Client: The target is a response regulator transcription factor from Alphaproteobacteria, possibly just one domain: MSVEQKTRVLVIDDDPLILELVSTLLGTLECTVVGSALNGAEGLVLFTEERPDLVLLDFMMPGLSGLETLKKMLEIEPKATVVMLTAVENSAVSDDCILAGAQDFIRKDLPPNDLARRLSDLVNKIRIA

The starting binder is a nanobody: QVQLQESGGGLVQPGGSLRLSCAASGSLSGLIAMGWYRQVPGKERELVATIFGDGFEAFADSARGRFTISRGNAKNTVYLQMNNLKPEDTAVYYCWSLRLVYGVTQTWGQGTQVTVSS

Co-folded model of the target and the binder:
């Protein structure tokens, strides 16, 4: 009962350090990491199995790109909430993700305190909505 | 390496208050956050409150509004002020720290018992 009140989060990033950092920071928030993946294909499998409330999706991945992964997720579940993780940004890349249906994006090169703050705001927004 | 020592636990009646303290010793290089988790026997450890180096605070829903978290002036001590305690707050409370040193490093204290009994 009370466990189902926590936001269920899937994290997809090809950098294991980013996966560990983001997952640990999410552990300091009112949410549950239901899965993590190092690539888009594994991420899509977990997406369909876990039906997360929130997906944190790396933009720059080898193989199936973040943008392609985002599009496939929204084909499966048009109302999915996907927030992109990016290291360095130009406006054309962020515009492409928003046009494809991403809810937002977060700079993963932020200082850990700032990243935690952005993740907290996101988790709280989803829980209220 | 970091070592954490909790204190301040005990027995209290419903509606009462307790203040937990956690003193950190050793290297604090790369410190991102300190905070408190709690564990009821047979259940998984759960978040209570976290405080980050810049003062950003995060609380579990069960704690929000009743508990406050703060750091001492030396920044190696963290306090959890628990007010309006309820029987469901009965648990072992663990101090916790998060550092970014050769990857992500979490450190846990040995725990202090809080018992809220009518």
């Amino acid at each position: 009962m009370s466990v189902e009140q926590k936001t269920r989060v899937l994290v997809i990033d090809d950098d294991p350090l980013i996966l560990e950092l983001v997952s640990t920071l999410l552990g300091t928030l009112e949410c549950t990491v239901v899965g993590s993946a190092l690539n888009g294909a594994e991420g899509l499998v977990l997406f369909t199995e876990e039906r997360p409330d929130l997906v944190l999706l790396d933009f720059m991945m080898p193989g199936l790109s973040g943008l392609e992964t985002l599009k496939k997720m929204l084909e499966i579940e048009p109302k999915a909430t996907v927030v992109m993780l990016t290291a360095v940004e130009n406006s054309a890349v962020s515009d492409d993700c928003i046009l494809a249906g991403a809810q937002d994006f977060i700079r993963k090169d932020l200082p850990p305190n700032d990243l935690a703050r952005r993740l907290s705001d996101l988790v709280n927004k989803i829980r209220i909505a | 390496q970091v070592q954490l020592q909790e204190s301040g636990g005990g027995l209290v009646q419903p509606g009462g208050s307790l203040r937990l303290s956690c003193a950190a010793s050793g290297s604090l290089s790369g410190l991102i956050a300190m905070g408190w988790y709690r564990q009821v026997p047979g259940k998984e450890r759960e978040l209570v409150a976290t405080i980050f180096g810049d003062g950003f605070e995060a609380f579990a829903d069960s704690a929000r509004g009743r508990f406050t978290i703060s750091r001492g002036n030396a920044k190696n001590t963290v306090y959890l002020q628990m007010n309006n305690l309820k029987p469901e707050d009965t648990a072992v409370y663990y101090c916790w720290s998060l550092r970014l040193v050769y990857g992500v490093t979490q450190t846990w204290g040995q725990g202090t018992q809080v018992t809220v009994s009518s």

Where do they meet?

Consultant: Mainly on the target's helices, from L17 to T28 and from P112 to R127, plus loop residues L29 and E30. Numbering is sequential along each chain, with no antibody scheme. Every structure and effect here is a prediction, and none is a measurement.

Client: What about T50V with D54E, in the binder's CDR2? T50 rests against the target's T28, while D54 touches N113 and forms a salt bridge with R117, near the like-charged D114.

Consultant: The mutant is predicted to bind far worse, with no reliable docking. Glutamate keeps the charge and valine roughly keeps the size, so reach or a hydroxyl may matter, but the effects are inseparable.

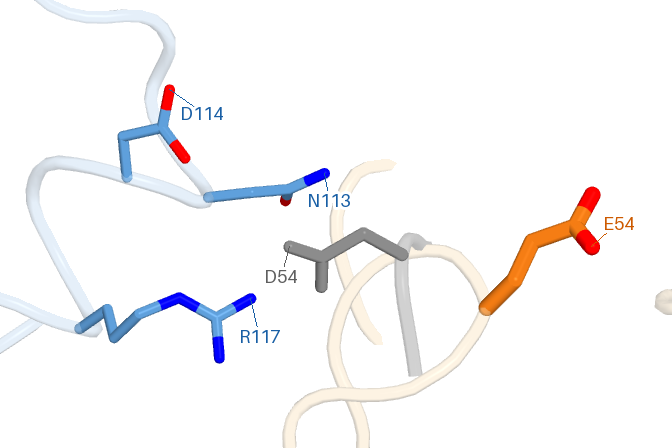
D54E overlaid on the earlier pose by N113, D114 and R117, with the old side chain gray, the new orange and target residues blue. The close-ups each come from a single predicted structure, whose polar contacts are dashed; some don't hold up in repeat predictions, and the text doesn't count them.

Client: And V104H in CDR3? The valine lies against the target's E20, L21 and T24.

Consultant: Predicted affinity decreases sharply, and the pose is uncertain. A larger, polar ring probably suits the surface around L21 poorly.

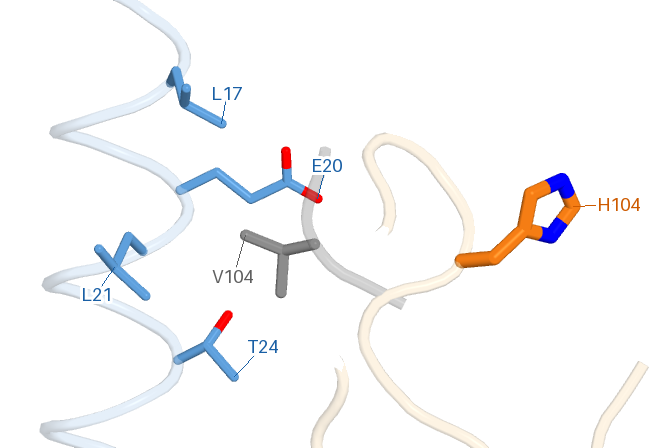
V104H overlaid on the earlier pose, with target L17, E20, L21 and T24.

Client: Q106Y, where the CDR3 glutamine meets the target's T24?

Consultant: Predicted binding is much weaker, without a trustworthy pose. A rigid ring may be hard to accommodate there.

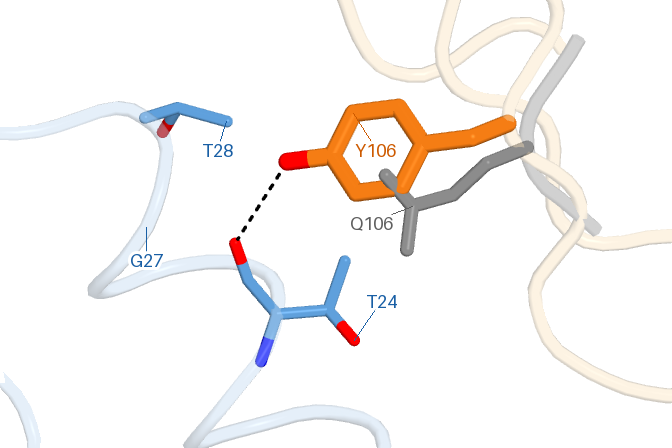
Q106Y beside target T24, G27 and T28.

Client: T50Y alone, at the contact with the target's T28?

Consultant: It ranks far worse and cannot be placed reliably. Tyrosine is plausibly too bulky for that spot.

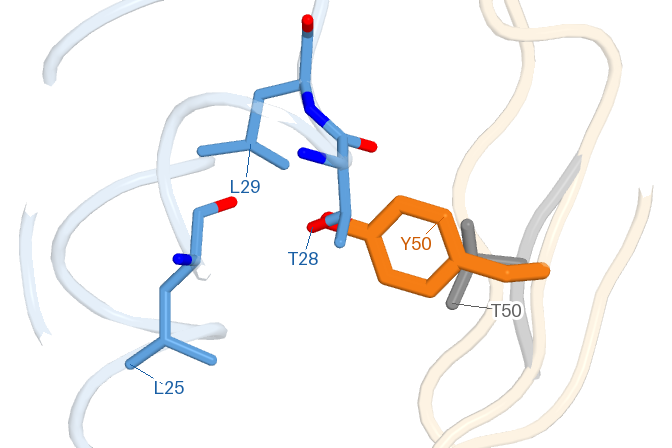
T50Y overlaid on the earlier pose, with target L25, T28 and L29.

Client: L98G removes a CDR3 side chain that touches the target's T24. What happens?

Consultant: Predicted binding is about the same, and the baseline stays. Glycine makes no lasting contact, which suggests the leucine's contribution is dispensable.

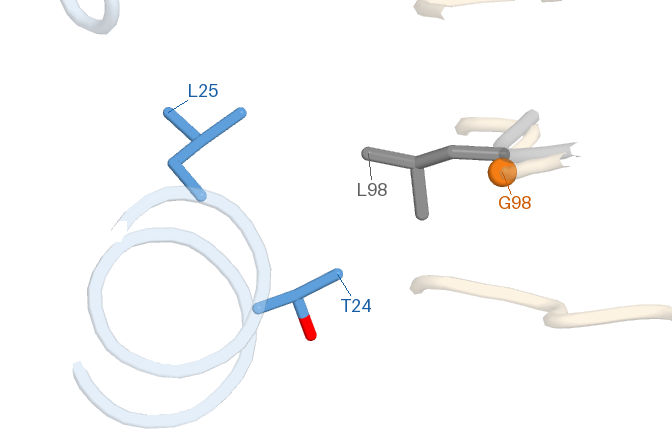
L98G near target T24 and L25.

Client: T50I with D54Y, changing the binder's contacts with T28 and with N113 and R117?

Consultant: Together they are predicted to diminish binding greatly, leaving the pose unresolved. Both add bulk and the salt bridge becomes impossible, so either could be responsible.

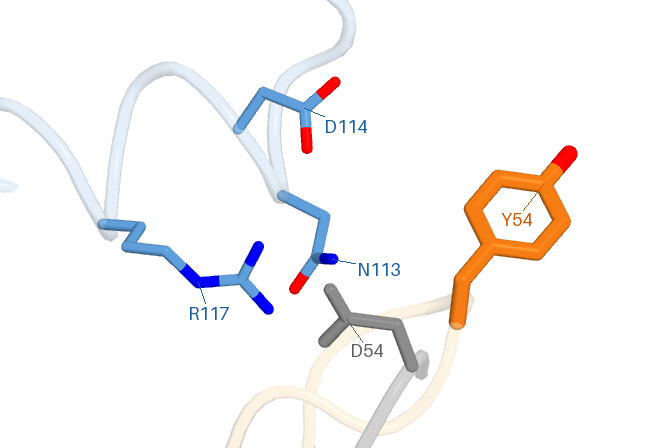
D54Y with target N113, D114 and R117.

Client: G103R with V104T in CDR3? The glycine grazes the target's L17, and the valine meets E20, L21 and T24.

Consultant: This mutant ranks worse, with no dependable placement. Arginine may restrict the loop, or threonine's hydroxyl may sit badly beside L21.

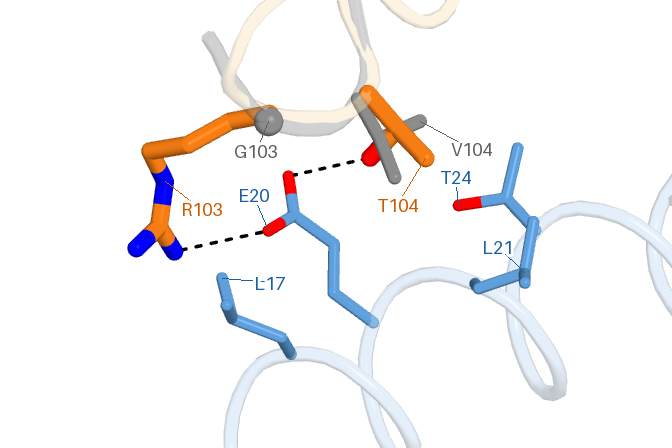
G103R and V104T with target L17, E20, L21 and T24.

Client: D54S by itself, replacing the binder's partner for R117?

Consultant: Predicted affinity decreases steeply, and docking is uncertain. This isolates position 54. Serine cannot form the salt bridge, which apparently outweighs any relief from repulsion by D114.

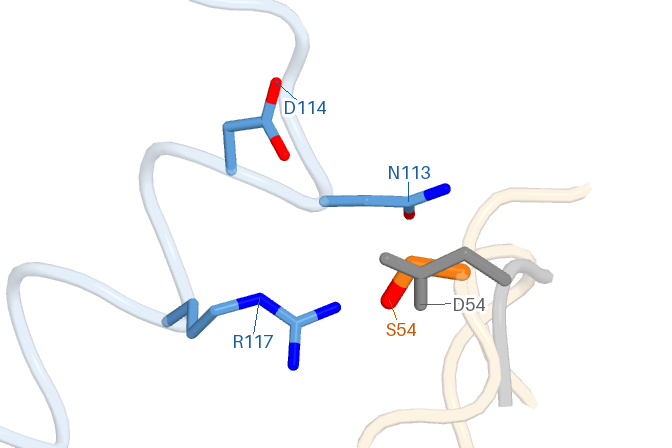
D54S overlaid on the earlier pose, with target N113, D114 and R117.

Client: F56Y with W96N? F56 in CDR2 covers the target's A116, R117 and S120, and W96 in CDR3 leans on T28.

Consultant: The pair is predicted to bind far worse, with no convincing pose. Losing tryptophan's broad face could explain it, as could crowding by tyrosine's hydroxyl.

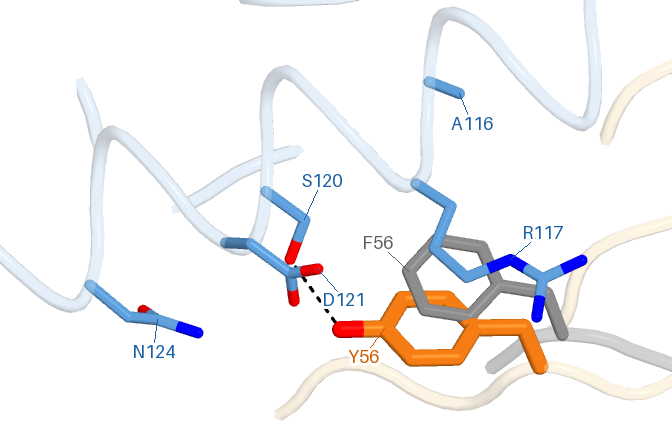
F56Y with target A116, R117, S120, D121 and N124.

Client: G53N, where CDR2 brushes the target's N113?

Consultant: Predicted affinity is essentially unchanged, so the baseline stands. Asparagine also only skims N113, seemingly tolerated without adding anything.

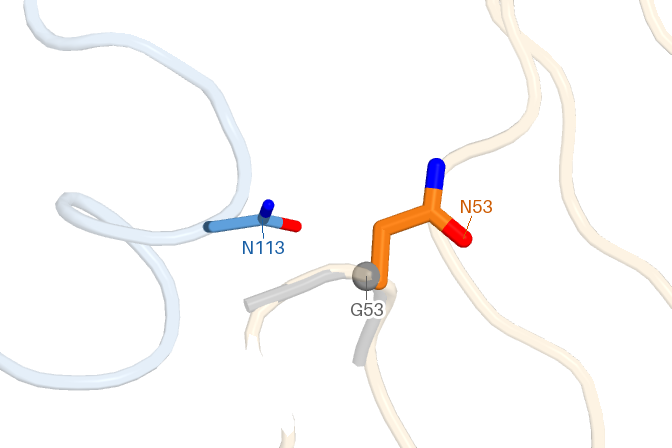
G53N next to target N113.

Client: F52I? That CDR2 ring spans the target's L25, N113 and A116.

Consultant: Predicted binding is weaker. Isoleucine keeps N113 and A116 but loses L25. The binder's D54 also draws away from N113 and D114, and its D61 stops nestling against E30. The ring probably seats the binder by bridging the helices.

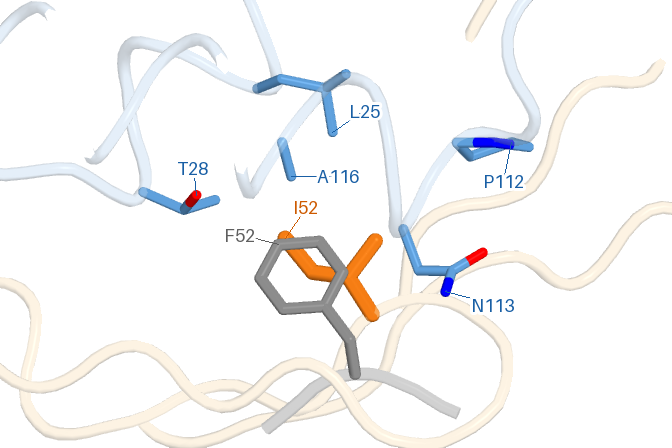
F52I among target L25, T28, P112, N113 and A116.

Client: W96V with Q106T, where the old residues touch the target's T28 and T24, respectively?

Consultant: The mutant ranks worse. Neither replacement maintains contact, presumably because both are too short, though their shares of the loss are unknown.

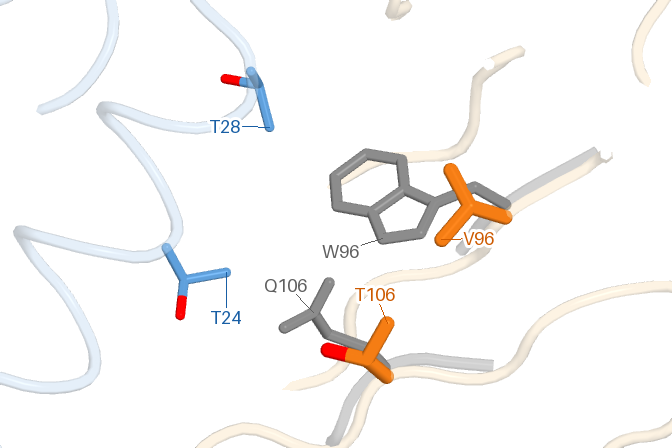
W96V and Q106T with target T24 and T28.

Client: D54F with L100M? D54 pairs with the target's R117, while L100 in CDR3 lightly touches L17 and P112.

Consultant: Predicted affinity decreases. F54 holds no lasting contact, M100 reaches L21, and the binder's G53 gains a backbone hydrogen bond to N113. However, its Y37 loses a hydrogen bond to G27, L47 leaves L29, and T50 leaves T28. The binder seems to shift, at a cost the new contacts do not repay.

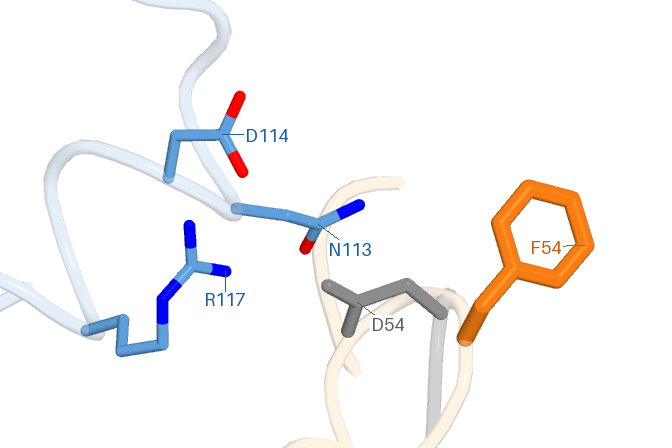
D54F with target N113, D114 and R117.

Client: I32V in CDR1, where isoleucine sits against the target's P112?

Consultant: It is predicted to bind better and becomes the baseline. Valine still meets P112, so the contacts do not explain the gain. A slightly smaller hydrophobic group may simply fit more comfortably.

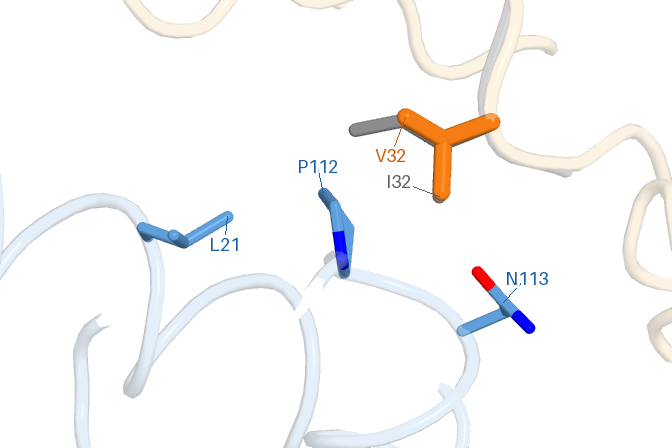
I32V near target L21, P112 and N113.

Client: On that baseline, F52V with F56P? F52 meets the target's L25, N113 and A116, and F56 meets A116, R117 and S120.

Consultant: Predicted binding is far weaker, and no clear pose emerges. Both rings disappear, and proline may also distort CDR2.

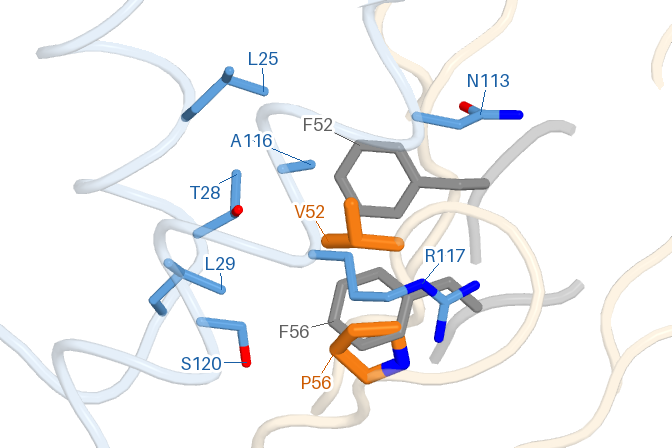
F52V and F56P with target L25, T28, L29, N113, A116, R117 and S120.

Client: V32I with Q106E, at the contacts with the target's P112 and T24?

Consultant: This ranks worse than the baseline, although both contacts persist. Restoring isoleucine undoes a predicted gain, so the new negative charge is not necessarily to blame.

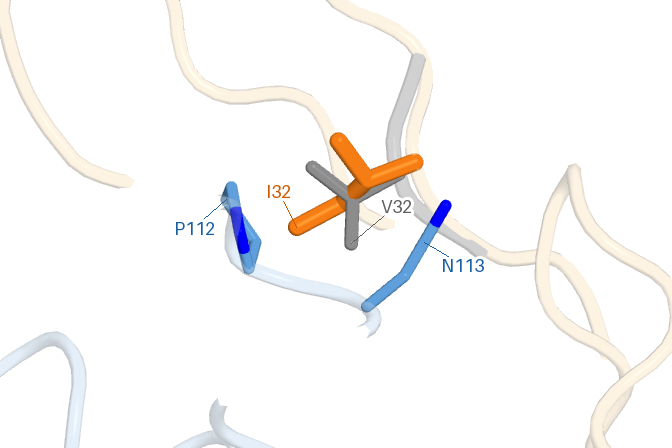
V32I with target P112 and N113.

Client: V32T alone, again facing the target's P112?

Consultant: That mutation is predicted to diminish binding. Threonine only brushes P112 and N113. Since it resembles valine in shape, the proline ring probably prefers a nonpolar neighbour.

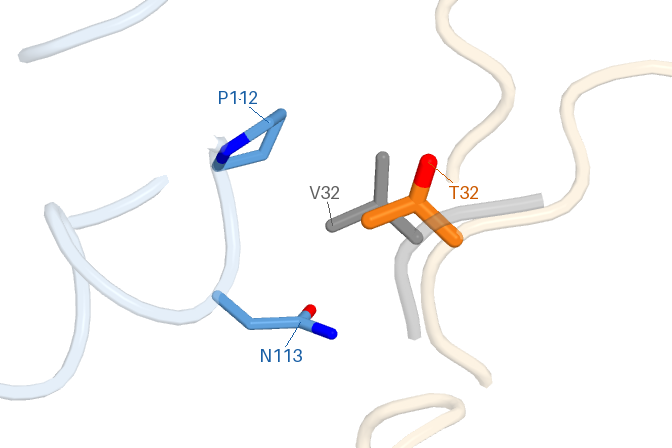
V32T with target P112 and N113.

Client: A58T with V101T? A58 in CDR2 grazes the target's T28 and L29, while V101 in CDR3 has no persistent contact.

Consultant: Predicted affinity increases greatly, making this the baseline. T58 hydrogen-bonds to the backbone of T28 and rests against L29, and the binder's F52 now reaches T28 too. Threonine offers both a hydroxyl and a methyl, which suits this helix end. T101 stays off the target, so A58T is the likelier cause, though neither mutation appears alone.

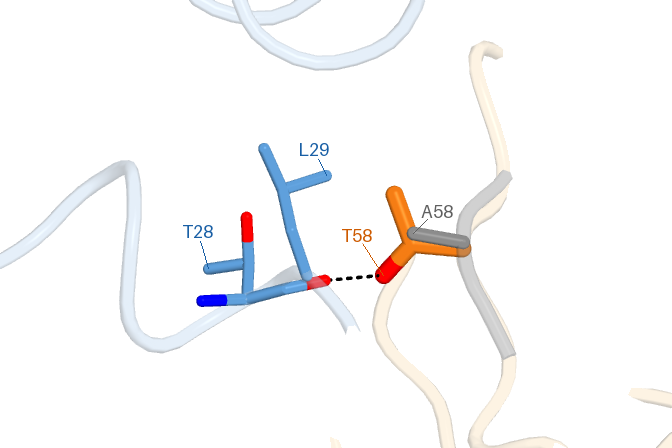
A58T with target T28 and L29.

Client: Which design is best overall?

Consultant: The one carrying I32V, A58T and V101T. It ranks far better than the start and has a confidently predicted interface: QVQLQESGGGLVQPGGSLRLSCAASGSLSGLVAMGWYRQVPGKERELVATIFGDGFETFADSARGRFTISRGNAKNTVYLQMNNLKPEDTAVYYCWSLRLTYGVTQTWGQGTQVTVSS

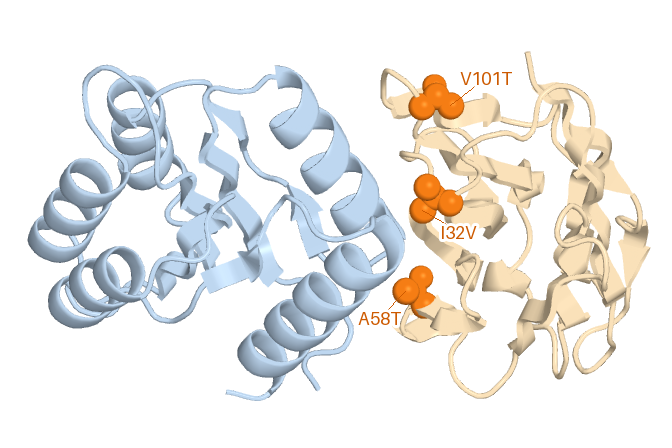
The final complex, with the target pale blue, the binder pale orange and the side chains changed from the start as orange spheres.

Client: What does this target want from a binder?

Consultant: The predictions favor a CDR2 that spans the helices: an aromatic ring at 52, aspartate at 54 facing the target's R117, and probably threonine at 58 for its T28 and L29. They also favor compact, nonpolar valines at 32, against the target's P112, and at 104, against its L21.

The binder's T50, F56, W96 and Q106 look worth keeping, although the evidence for F56 and W96 comes only from paired mutations. Framework residues Y37, L47 and D61 add contacts from the target's G27 to E30, and D61 pairs with R127, but their importance is untested. Binder positions 53 and 98 appear more forgiving. The predictions argue against large rings at 50, 104 or 106, a polar side chain at 32, shrinking F52, and replacing D54.